# Reading the interface between a minibinder and a thiol:disulfide interchange protein

The target is a thiol:disulfide interchange protein from Gammaproteobacteria incertae sedis, a type of enzyme that helps other proteins form disulfide bonds. Its site is a mostly helical surface, approached here by a 75-residue helical minibinder. Every structure and binding effect below is a model prediction, not an experimental finding.

Target sequence: MMKKLNWLWLSLLVLPFALHAETPIEEGVHYFELIQQQPTTAPDKVEVVELFWYGCPHCDKFEPFVKDWEAKKSDDVAFVRVPATFRPIWEFHARVYYAAELLGVVDKIHEPMFHAIHRDNQRLDSPAAVEAIFTEHGGVSSEQFRKAFNSFSAVTKSRQAKLMVQRYEITGVPAIIVNGKYRVAGVGGFDQMLKTVDYLVAMERAVVKQ

Starting binder: MSEREREELERKEELFAQMSALYPRVASLMDPDDREAFIKAFESLKRRYIRGEAEVDEFEILLEIMLEILEEKER

Folding the sequences together gives this model.
């Protein structure tokens, strides 16, 4: 005589897992390994390089994302900017960037350079056109700007940036290189780019500590 | 060592010898701030060259700038 019971028909409703529907970060989709690993500037940190151009509309739009990310990065991450130099106007703007670096005023002129080009429709294609950005926002004199712009350091660094563009295998900007090893793709937009950066930083943190 | 690696090593030796010969003239033509920066750049490249870490195009860029300084200042 068989007894029941099917009081085990209690619903096996598997509660839906709280899925974090995040896109998996994949090599060959979100990032690519460079053919040749490049040296970094801080051997005890994970280096993150942004390649940019002041004339690039996407770089202008990326700036708020990068600034927020930079403000939140951990101390074991080194953030470096490299001005890309695909054409003569880009090389000129690279020299402007390195003049600002030499004067210690990048943080004062970086956004004004983007704003002048993209919001005020200025060409900024000569030292005279750029000088006002430095005197009005950078807190430096015209003479200080001209000396920095014409210095050995600014000339040399702007020409060396051309090599970095080639060695990083970039074909456009904005671009990000992590630890001299990985180029971050633009897939999924700026938020996804920076999530990919954070993923690669976490991966490279173990390598740097070795 | 491959043929390409030998050619690159020989090219670096030639470039470094030329730059070393030009170095005192170039330095003498620069103002003090530029001279200090040039000395640091040359010494950095020299150290990397000795360690086998320098690439040919790094020598070529610095040499190009050195020749431009000579052309401009000795005109």
């Amino acid at each position: 005589m068989m007894k029941k019971l099917n009081w085990l028909w209690l619903s096996l409703l598997v509660l839906p897992f709280a899925l974090h529907a995040e896109t998996p970060i994949e090599e060959g989709v979100h990032y690519f390994e460079l053919i040749q690993q490049q040296p970094t500037t801080a051997p005890d940190k994970v280096e993150v390089v942004e390649l940019f151009w002041y004339g690039c509309p996407h770089c202008d739009k990326f700036e708020p994302f990068v600034k927020d990310w930079e403000a939140k990065k951990s101390d074991d991450v080194a953030f470096v900017r490299v001005p890309a130099t695909f054409r003569p106007i880009w090389e000129f703007h690279a020299r402007v960037y390195y003049a600002a670096e030499l004067l210690g005023v990048v943080d004062k002129i970086h956004e004004p350079m983007f704003h002048a080009i993209h919001r005020d429709n200025q060409r900024l294609d000569s030292p005279a056109a750029v000088e006002a950005i430095f005197t009005e926002h950078g807190g430096v004199s015209s003479e200080q700007f001209r000396k920095a712009f014409n210095s050995f350091s600014a000339v040399t660094k702007s020409r060396q940036a051309k090599l970095m563009v080639q060695r990083y295998e970039i074909t456009g900007v904005p671009a990000i290189i992590v630890n001299g090893k990985y180029r971050v793709a633009g897939v999924g937009g700026f938020d996804q780019m920076l999530k990919t950066v954070d993923y690669l930083v976490a991966m490279e943190r173990a390598v740097v500590k070795q | 060592m491959s043929e390409r690696e030998r050619e690159e090593l020989e090219r670096k030796e030639e470039l470094f010898a030329q730059m070393s010969a030009l170095y005192p003239r170039v330095a003498s033509l620069m103002d003090p701030d530029d001279r200090e920066a040039f000395i640091k750049a040359f010494e950095s490249l020299k150290r990397r060259y000795i360690r086998g870490e320098a690439e040919v195009d790094e020598f070529e860029i610095l040499l190009e700038i050195m020749l431009e300084i000579l052309e401009e200042k000795e005109r």

The site runs from Lys147 to Arg167 and includes aromatic Phe152, aliphatic Leu163 and positively charged Arg159. Throughout, residues numbered above 100 belong to the target and all others to the binder. Each mutant is built on, and compared with, the best design so far, initially the starting binder.

## The charged edges of the site

Problem: Binder Phe38 rests against target Phe152, Asp57 lies on Leu163, and both Asp57 and Glu58 form salt bridges with Arg167. If the binder acquires Phe38Ile, Asp57His and Glu58Thr, which way would binding move?

Solution: Sharply downward, the model predicts. It cannot place this mutant with confidence. Removing two acids beside Arg167 while shrinking an aromatic contact could explain that, but their effects cannot be separated.

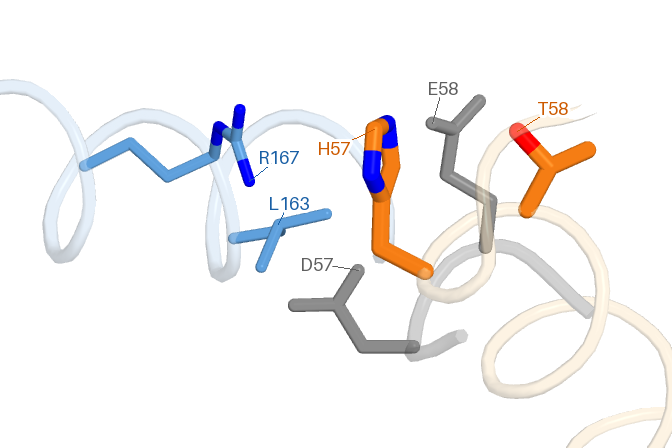
Asp57His and Glu58Thr near Leu163 and Arg167, with old side chains gray, new ones orange and target residues blue. Dashes in these pictures mark polar contacts in a single prediction; a bond that most other predictions lack is treated as absent in the text.

Problem: Asp33 pairs with Lys147, while Asp34 touches Ser151 and Phe152 and hydrogen-bonds to the Phe152 backbone. Do Asp33Asn and Asp34Leu reduce affinity?

Solution: Yes, predicted affinity falls steeply, and no reliable pose emerges. Asparagine lacks the charge for a salt bridge and leucine's side chain cannot hydrogen-bond, so two polar anchors are probably lost together.

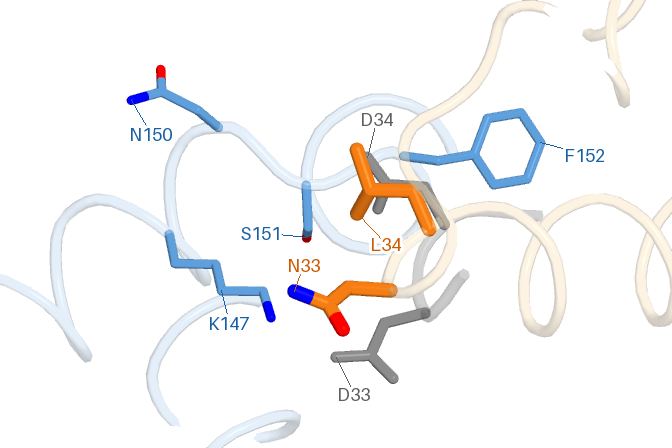
Asp34Leu and Asp33Asn, overlaid on the earlier pose, near Lys147, Ser151 and Phe152.

## The helices facing Phe152 and Arg159

Problem: Glu36 has no lasting target contact, and Ala41 sits against Phe152. Are Glu36Lys and Ala41Lys likely to make the binder stickier?

Solution: No, it is predicted to be much less sticky. Lys36 stays clear of the target and Lys41 still meets Phe152, but the salt bridge from Glu58 to Arg167 disappears. Added positive charge may suit this lysine- and arginine-bearing site poorly.

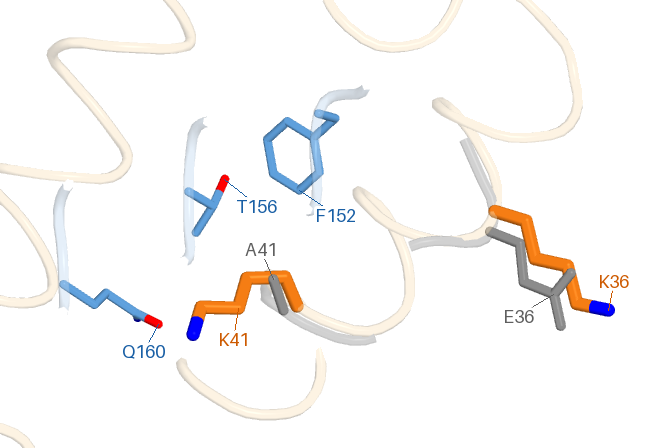
Ala41Lys and Glu36Lys, shown with Phe152, Thr156 and Gln160.

Problem: Ser2 and Tyr23 make no regular contact with the target, whereas Ile65 touches Phe152, Thr156 and Arg159. Gain, loss or no change from Ser2Thr, Tyr23Phe and Ile65Val?

Solution: A predicted gain, and all three mutations carry forward in the new best design so far. Thr2 and Phe23 remain off the interface, while Val65 keeps Phe152 and Arg159 but leaves Thr156. These contacts do not explain the gain, which could come from a closer fit or from changes within the binder.

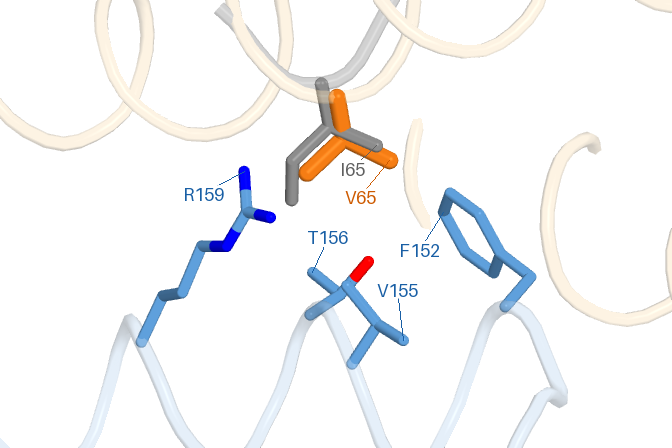
Ile65Val beside Phe152, Val155, Thr156 and Arg159.

Problem: Ala37 lies against Phe152, and Glu64 and Glu68 both pair with Arg159. Give a verdict on Ala37Tyr, Glu64Arg and Glu68Met: tighter, looser or the same?

Solution: Far looser in the prediction, with no trustworthy pose. Arg159 loses both acidic partners and may face a like charge, while tyrosine could crowd the space that alanine filled.

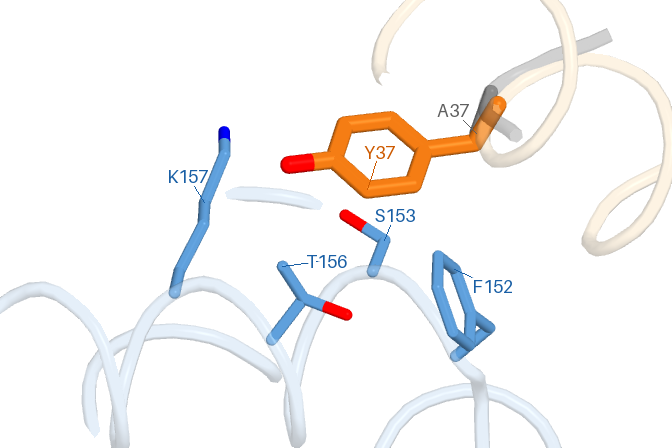
Ala37Tyr with Phe152, Ser153, Thr156 and Lys157.

Problem: Leu62 contacts Phe152, and Glu68 bridges to Arg159. Would ordering Leu62Asn with Glu68Lys give you a better binder?

Solution: No, a much worse one is expected, and its placement is uncertain. Asparagine is a polar substitute in a hydrophobic patch, and lysine would tend to repel Arg159. Either could be responsible.

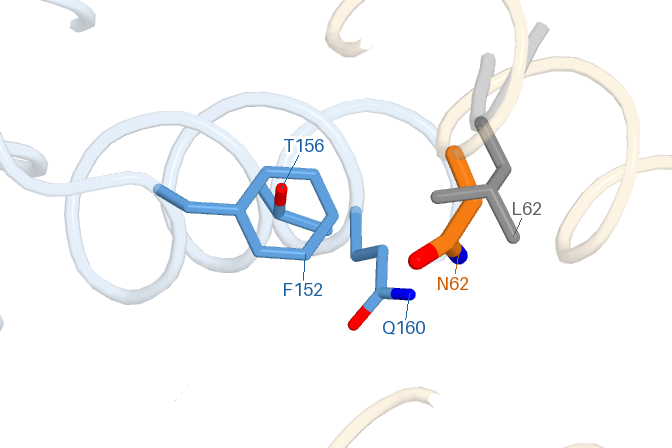
Leu62Asn near Phe152, Thr156 and Gln160.

Problem: Phe38 meets Phe152, and Glu64 forms a salt bridge with Arg159. Where would binding go with Phe38Leu and Glu64Asp?

Solution: Downward, by the model's estimate. Leu38 still contacts Phe152, but Asp64 only grazes Arg159. Aspartate keeps the charge yet is one carbon shorter, so reach seems to matter, though losing the aromatic ring may also contribute.

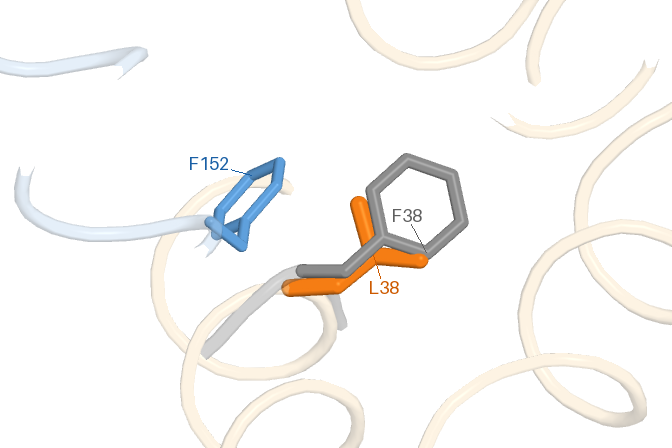
Phe38Leu next to Phe152.

Problem: Met30, in a loop, and Ala37, on the second helix, both touch Phe152. Do Met30Leu and Ala37Ile lower affinity?

Solution: Yes, computed affinity drops substantially. Leu30 no longer holds contact with the target, Ile37 stays on Phe152, and Val65 loses Arg159. Leucine may lack methionine's flexible reach, and the bulkier isoleucine may shift the helices.

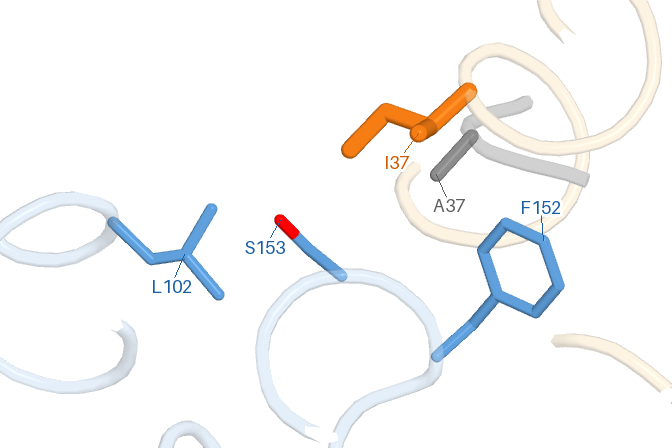
Ala37Ile with Leu102, Phe152 and Ser153.

Problem: Ala37 borders Phe152, and Glu68 pairs with Arg159. Should Ala37Lys and Glu68Asp make the binder stickier?

Solution: No, the model makes it far less sticky. Lys37 touches Phe152 and Asp68 keeps the salt bridge, but Val65 again separates from Arg159. The shared loss suggests that a larger residue at 37 disturbs the fit, although neither mutant tests that alone.

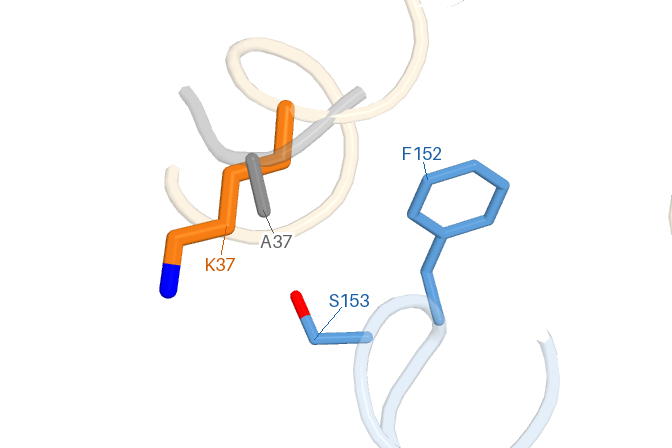
Ala37Lys beside Phe152 and Ser153.

Problem: Met30 touches Phe152, Asp33 pairs with Lys147, and Asp34 contacts Ser151 and hydrogen-bonds to the Phe152 backbone. Gain, loss or no change from Met30Ile, Asp33Pro and Asp34Pro?

Solution: A large predicted loss, without a dependable pose. Proline can reproduce neither aspartate's polar interactions, and two consecutive prolines may reshape the start of the second helix.

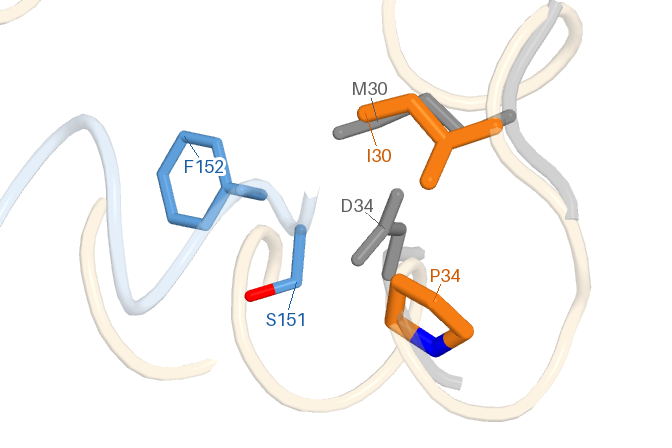
Asp34Pro and Met30Ile, overlaid on the earlier pose, near Ser151 and Phe152.

Problem: Pro32 has no stable target contact, Ala41 meets Phe152, and Asp57 now touches just Leu163. Is binding tighter, looser or the same with Pro32Gly, Ala41Phe and Asp57Gly?

Solution: About the same in the model, so these mutations are not kept. Gly32 stays off the target, Phe41 spreads across Phe152, Thr156 and Lys157, and Gly57 hardly reaches Leu163. Glu55 gains a salt bridge with Arg167, and Glu58 settles on Leu163. Gains and losses may cancel. Position 41 apparently has room for bulk, so size alone is unlikely to explain the Ala41Lys mutant.

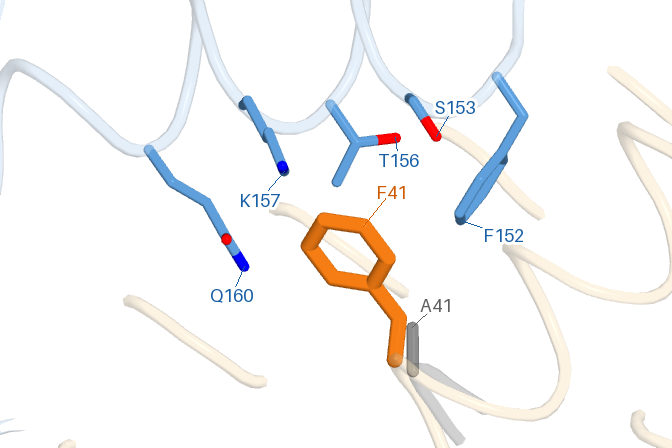
Ala41Phe with Phe152, Thr156 and Lys157.

Problem: Ile61 lies across Arg159, Gln160 and Leu163, Val65 touches Phe152 and Arg159, and Ile69 skims Phe152. Would Ile61Leu, Val65Ala and Ile69Phe be a better binder to order?

Solution: No, it is predicted to be far worse, and the model cannot settle on a pose. All three positions stay hydrophobic, which suggests that shape matters too: alanine may leave a gap, while leucine and phenylalanine put bulk in new places.

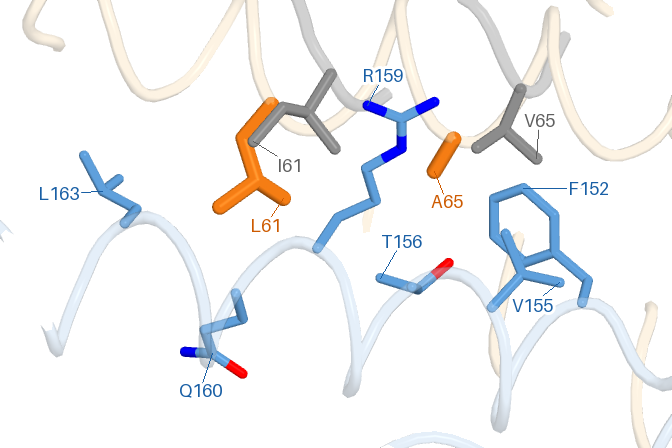
Ile61Leu and Val65Ala facing Phe152, Arg159, Gln160 and Leu163.

Problem: Phe38 and Leu62 both press on Phe152, and Glu68 bridges to Arg159. In which direction would Phe38Val, Leu62Met and Glu68Asp move binding?

Solution: A long way downward, according to the prediction. Val38 still touches Phe152 and Asp68 keeps its bridge, but Met62 makes only glancing contact with Phe152. Thinner packing around that ring is a plausible cause, though a cost from the shorter acid cannot be excluded.

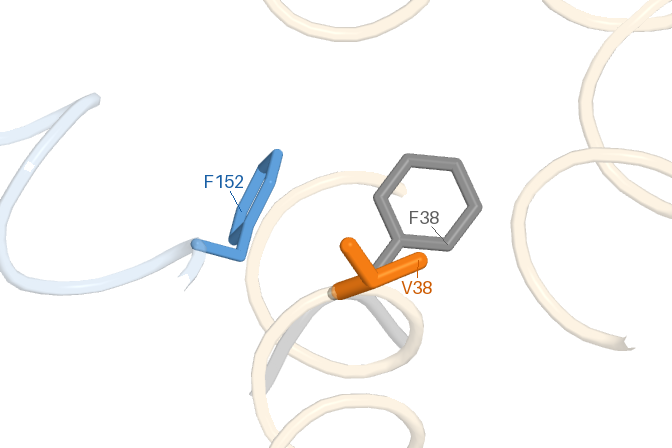
Phe38Val beside Phe152.

## The surface from Arg159 to Arg167

Problem: Ser44 makes no sustained target contact, and Asp57 rests on Leu163. Do Ser44Asn and Asp57Glu reduce affinity?

Solution: No, predicted affinity increases, and both mutations join the best design so far. Asn44 remains off the target, Glu57 stays on Leu163, and Ile61 gains contact with Lys162. The longer acid may seat this helix better beside a positive surface, but its effect is not isolated from that of Asn44.

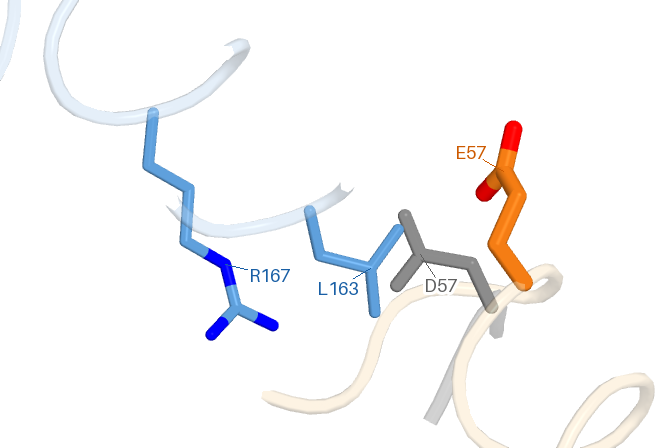
Asp57Glu near Leu163 and Arg167.

Problem: Asp34 contacts Ser151 and the Phe152 backbone, Glu55 pairs with Arg167, and Ile61 spans Arg159, Gln160, Lys162 and Leu163. Are Asp34Val, Glu55Trp and Ile61Asn likely to add stickiness?

Solution: No, the mutant is expected to be much less sticky, and no pose is convincing. The mutations probably remove a hydrogen bond, a salt bridge and broad nonpolar packing all at once.

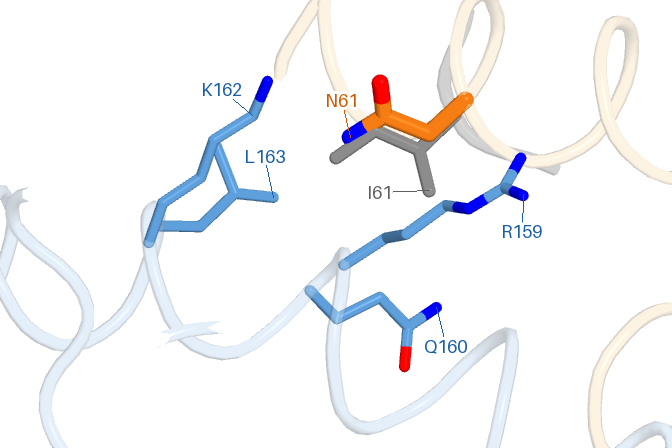
Ile61Asn, overlaid on the earlier pose, with Arg159, Gln160, Lys162 and Leu163.

Problem: Ile61 covers Arg159, Gln160, Lys162 and Leu163, while Val65 meets Phe152 and Arg159. Gain, loss or no change from Ile61Glu and Val65Gln?

Solution: A heavy predicted loss, despite new interactions. Glu61 bridges to Arg159 and keeps Leu163. Gln65 contacts Phe152, Val155, Thr156 and Arg159, hydrogen-bonding to Thr156 and the Phe152 backbone. Elsewhere, Glu55 packs against Arg167 and binder Arg48 moves away from that like charge, but Ala37 loses Phe152. Burying polar groups means stripping away their water, which probably costs more here than the new bonds repay.

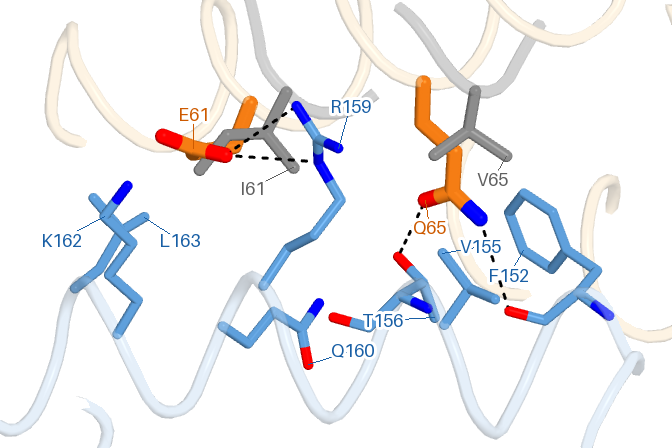
Val65Gln and Ile61Glu with Phe152, Thr156, Arg159 and Leu163.

Problem: Asp33 now only brushes Lys147, while Glu55 pairs with Arg167 and Glu64 with Arg159. What is your verdict on Asp33Ser, Glu55Gln and Glu64Arg: tighter, looser or the same?

Solution: Looser, the model says. Each new side chain makes only marginal contact with its predecessor's partner, and Ile61 loses Lys162. The two missing salt bridges are the likely reason. A pose survives here, so Glu64Arg alone probably does not account for the uncertain placement when it accompanied Ala37Tyr and Glu68Met.

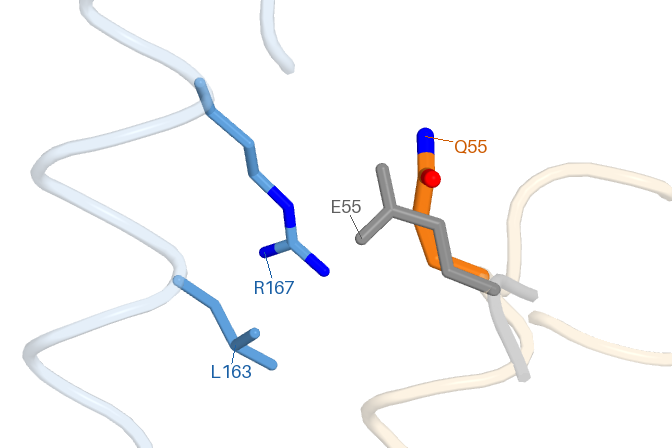
Glu55Gln near Leu163 and Arg167.

## The whole interface

The best design overall carries Ser2Thr, Tyr23Phe, Ser44Asn, Asp57Glu and Ile65Val. It is predicted to bind better than the starting binder, with a confidently modelled interface.

Final binder: MTEREREELERKEELFAQMSALFPRVASLMDPDDREAFIKAFENLKRRYIRGEAEVEEFEILLEVMLEILEEKER

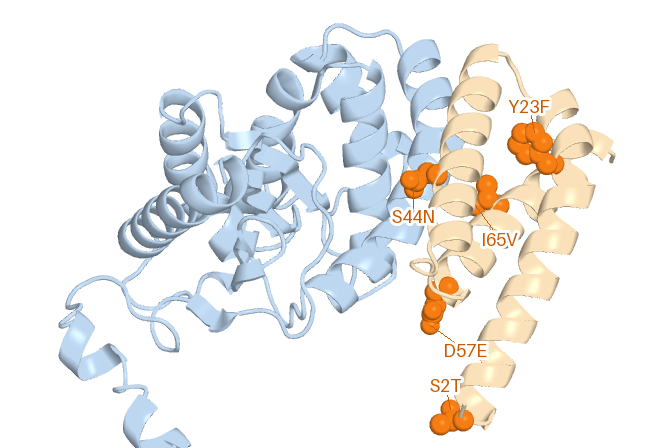
The final complex, with the target pale blue, the binder pale orange and side chains that differ from the start as orange spheres.

The predictions favor a close-fitting nonpolar cradle around target Phe152: flexible Met30, small Ala37, aromatic Phe38, Leu62 and Val65, with alanine or possibly phenylalanine at 41. Next to it, branched, hydrophobic Ile61 covers Leu163 and its neighbors, and Glu57 also rests on Leu163.

Around this core they favor acids. Asp34 hydrogen-bonds to the Phe152 backbone, Glu64 and Glu68 pair with Arg159, and Glu55 and Glu58 pair with Arg167, although binder Arg48 remains close to that like charge.

Because mutations always come in groups, the cautions for single positions are inferences. The predictions argue against adding positive charge toward the site, removing or shortening the acids that pair with its arginines, replacing Asp34 with a nonpolar residue, enlarging Ala37, shrinking Phe38, and placing polar side chains at 61, 62 or 65, even when they offer new hydrogen bonds.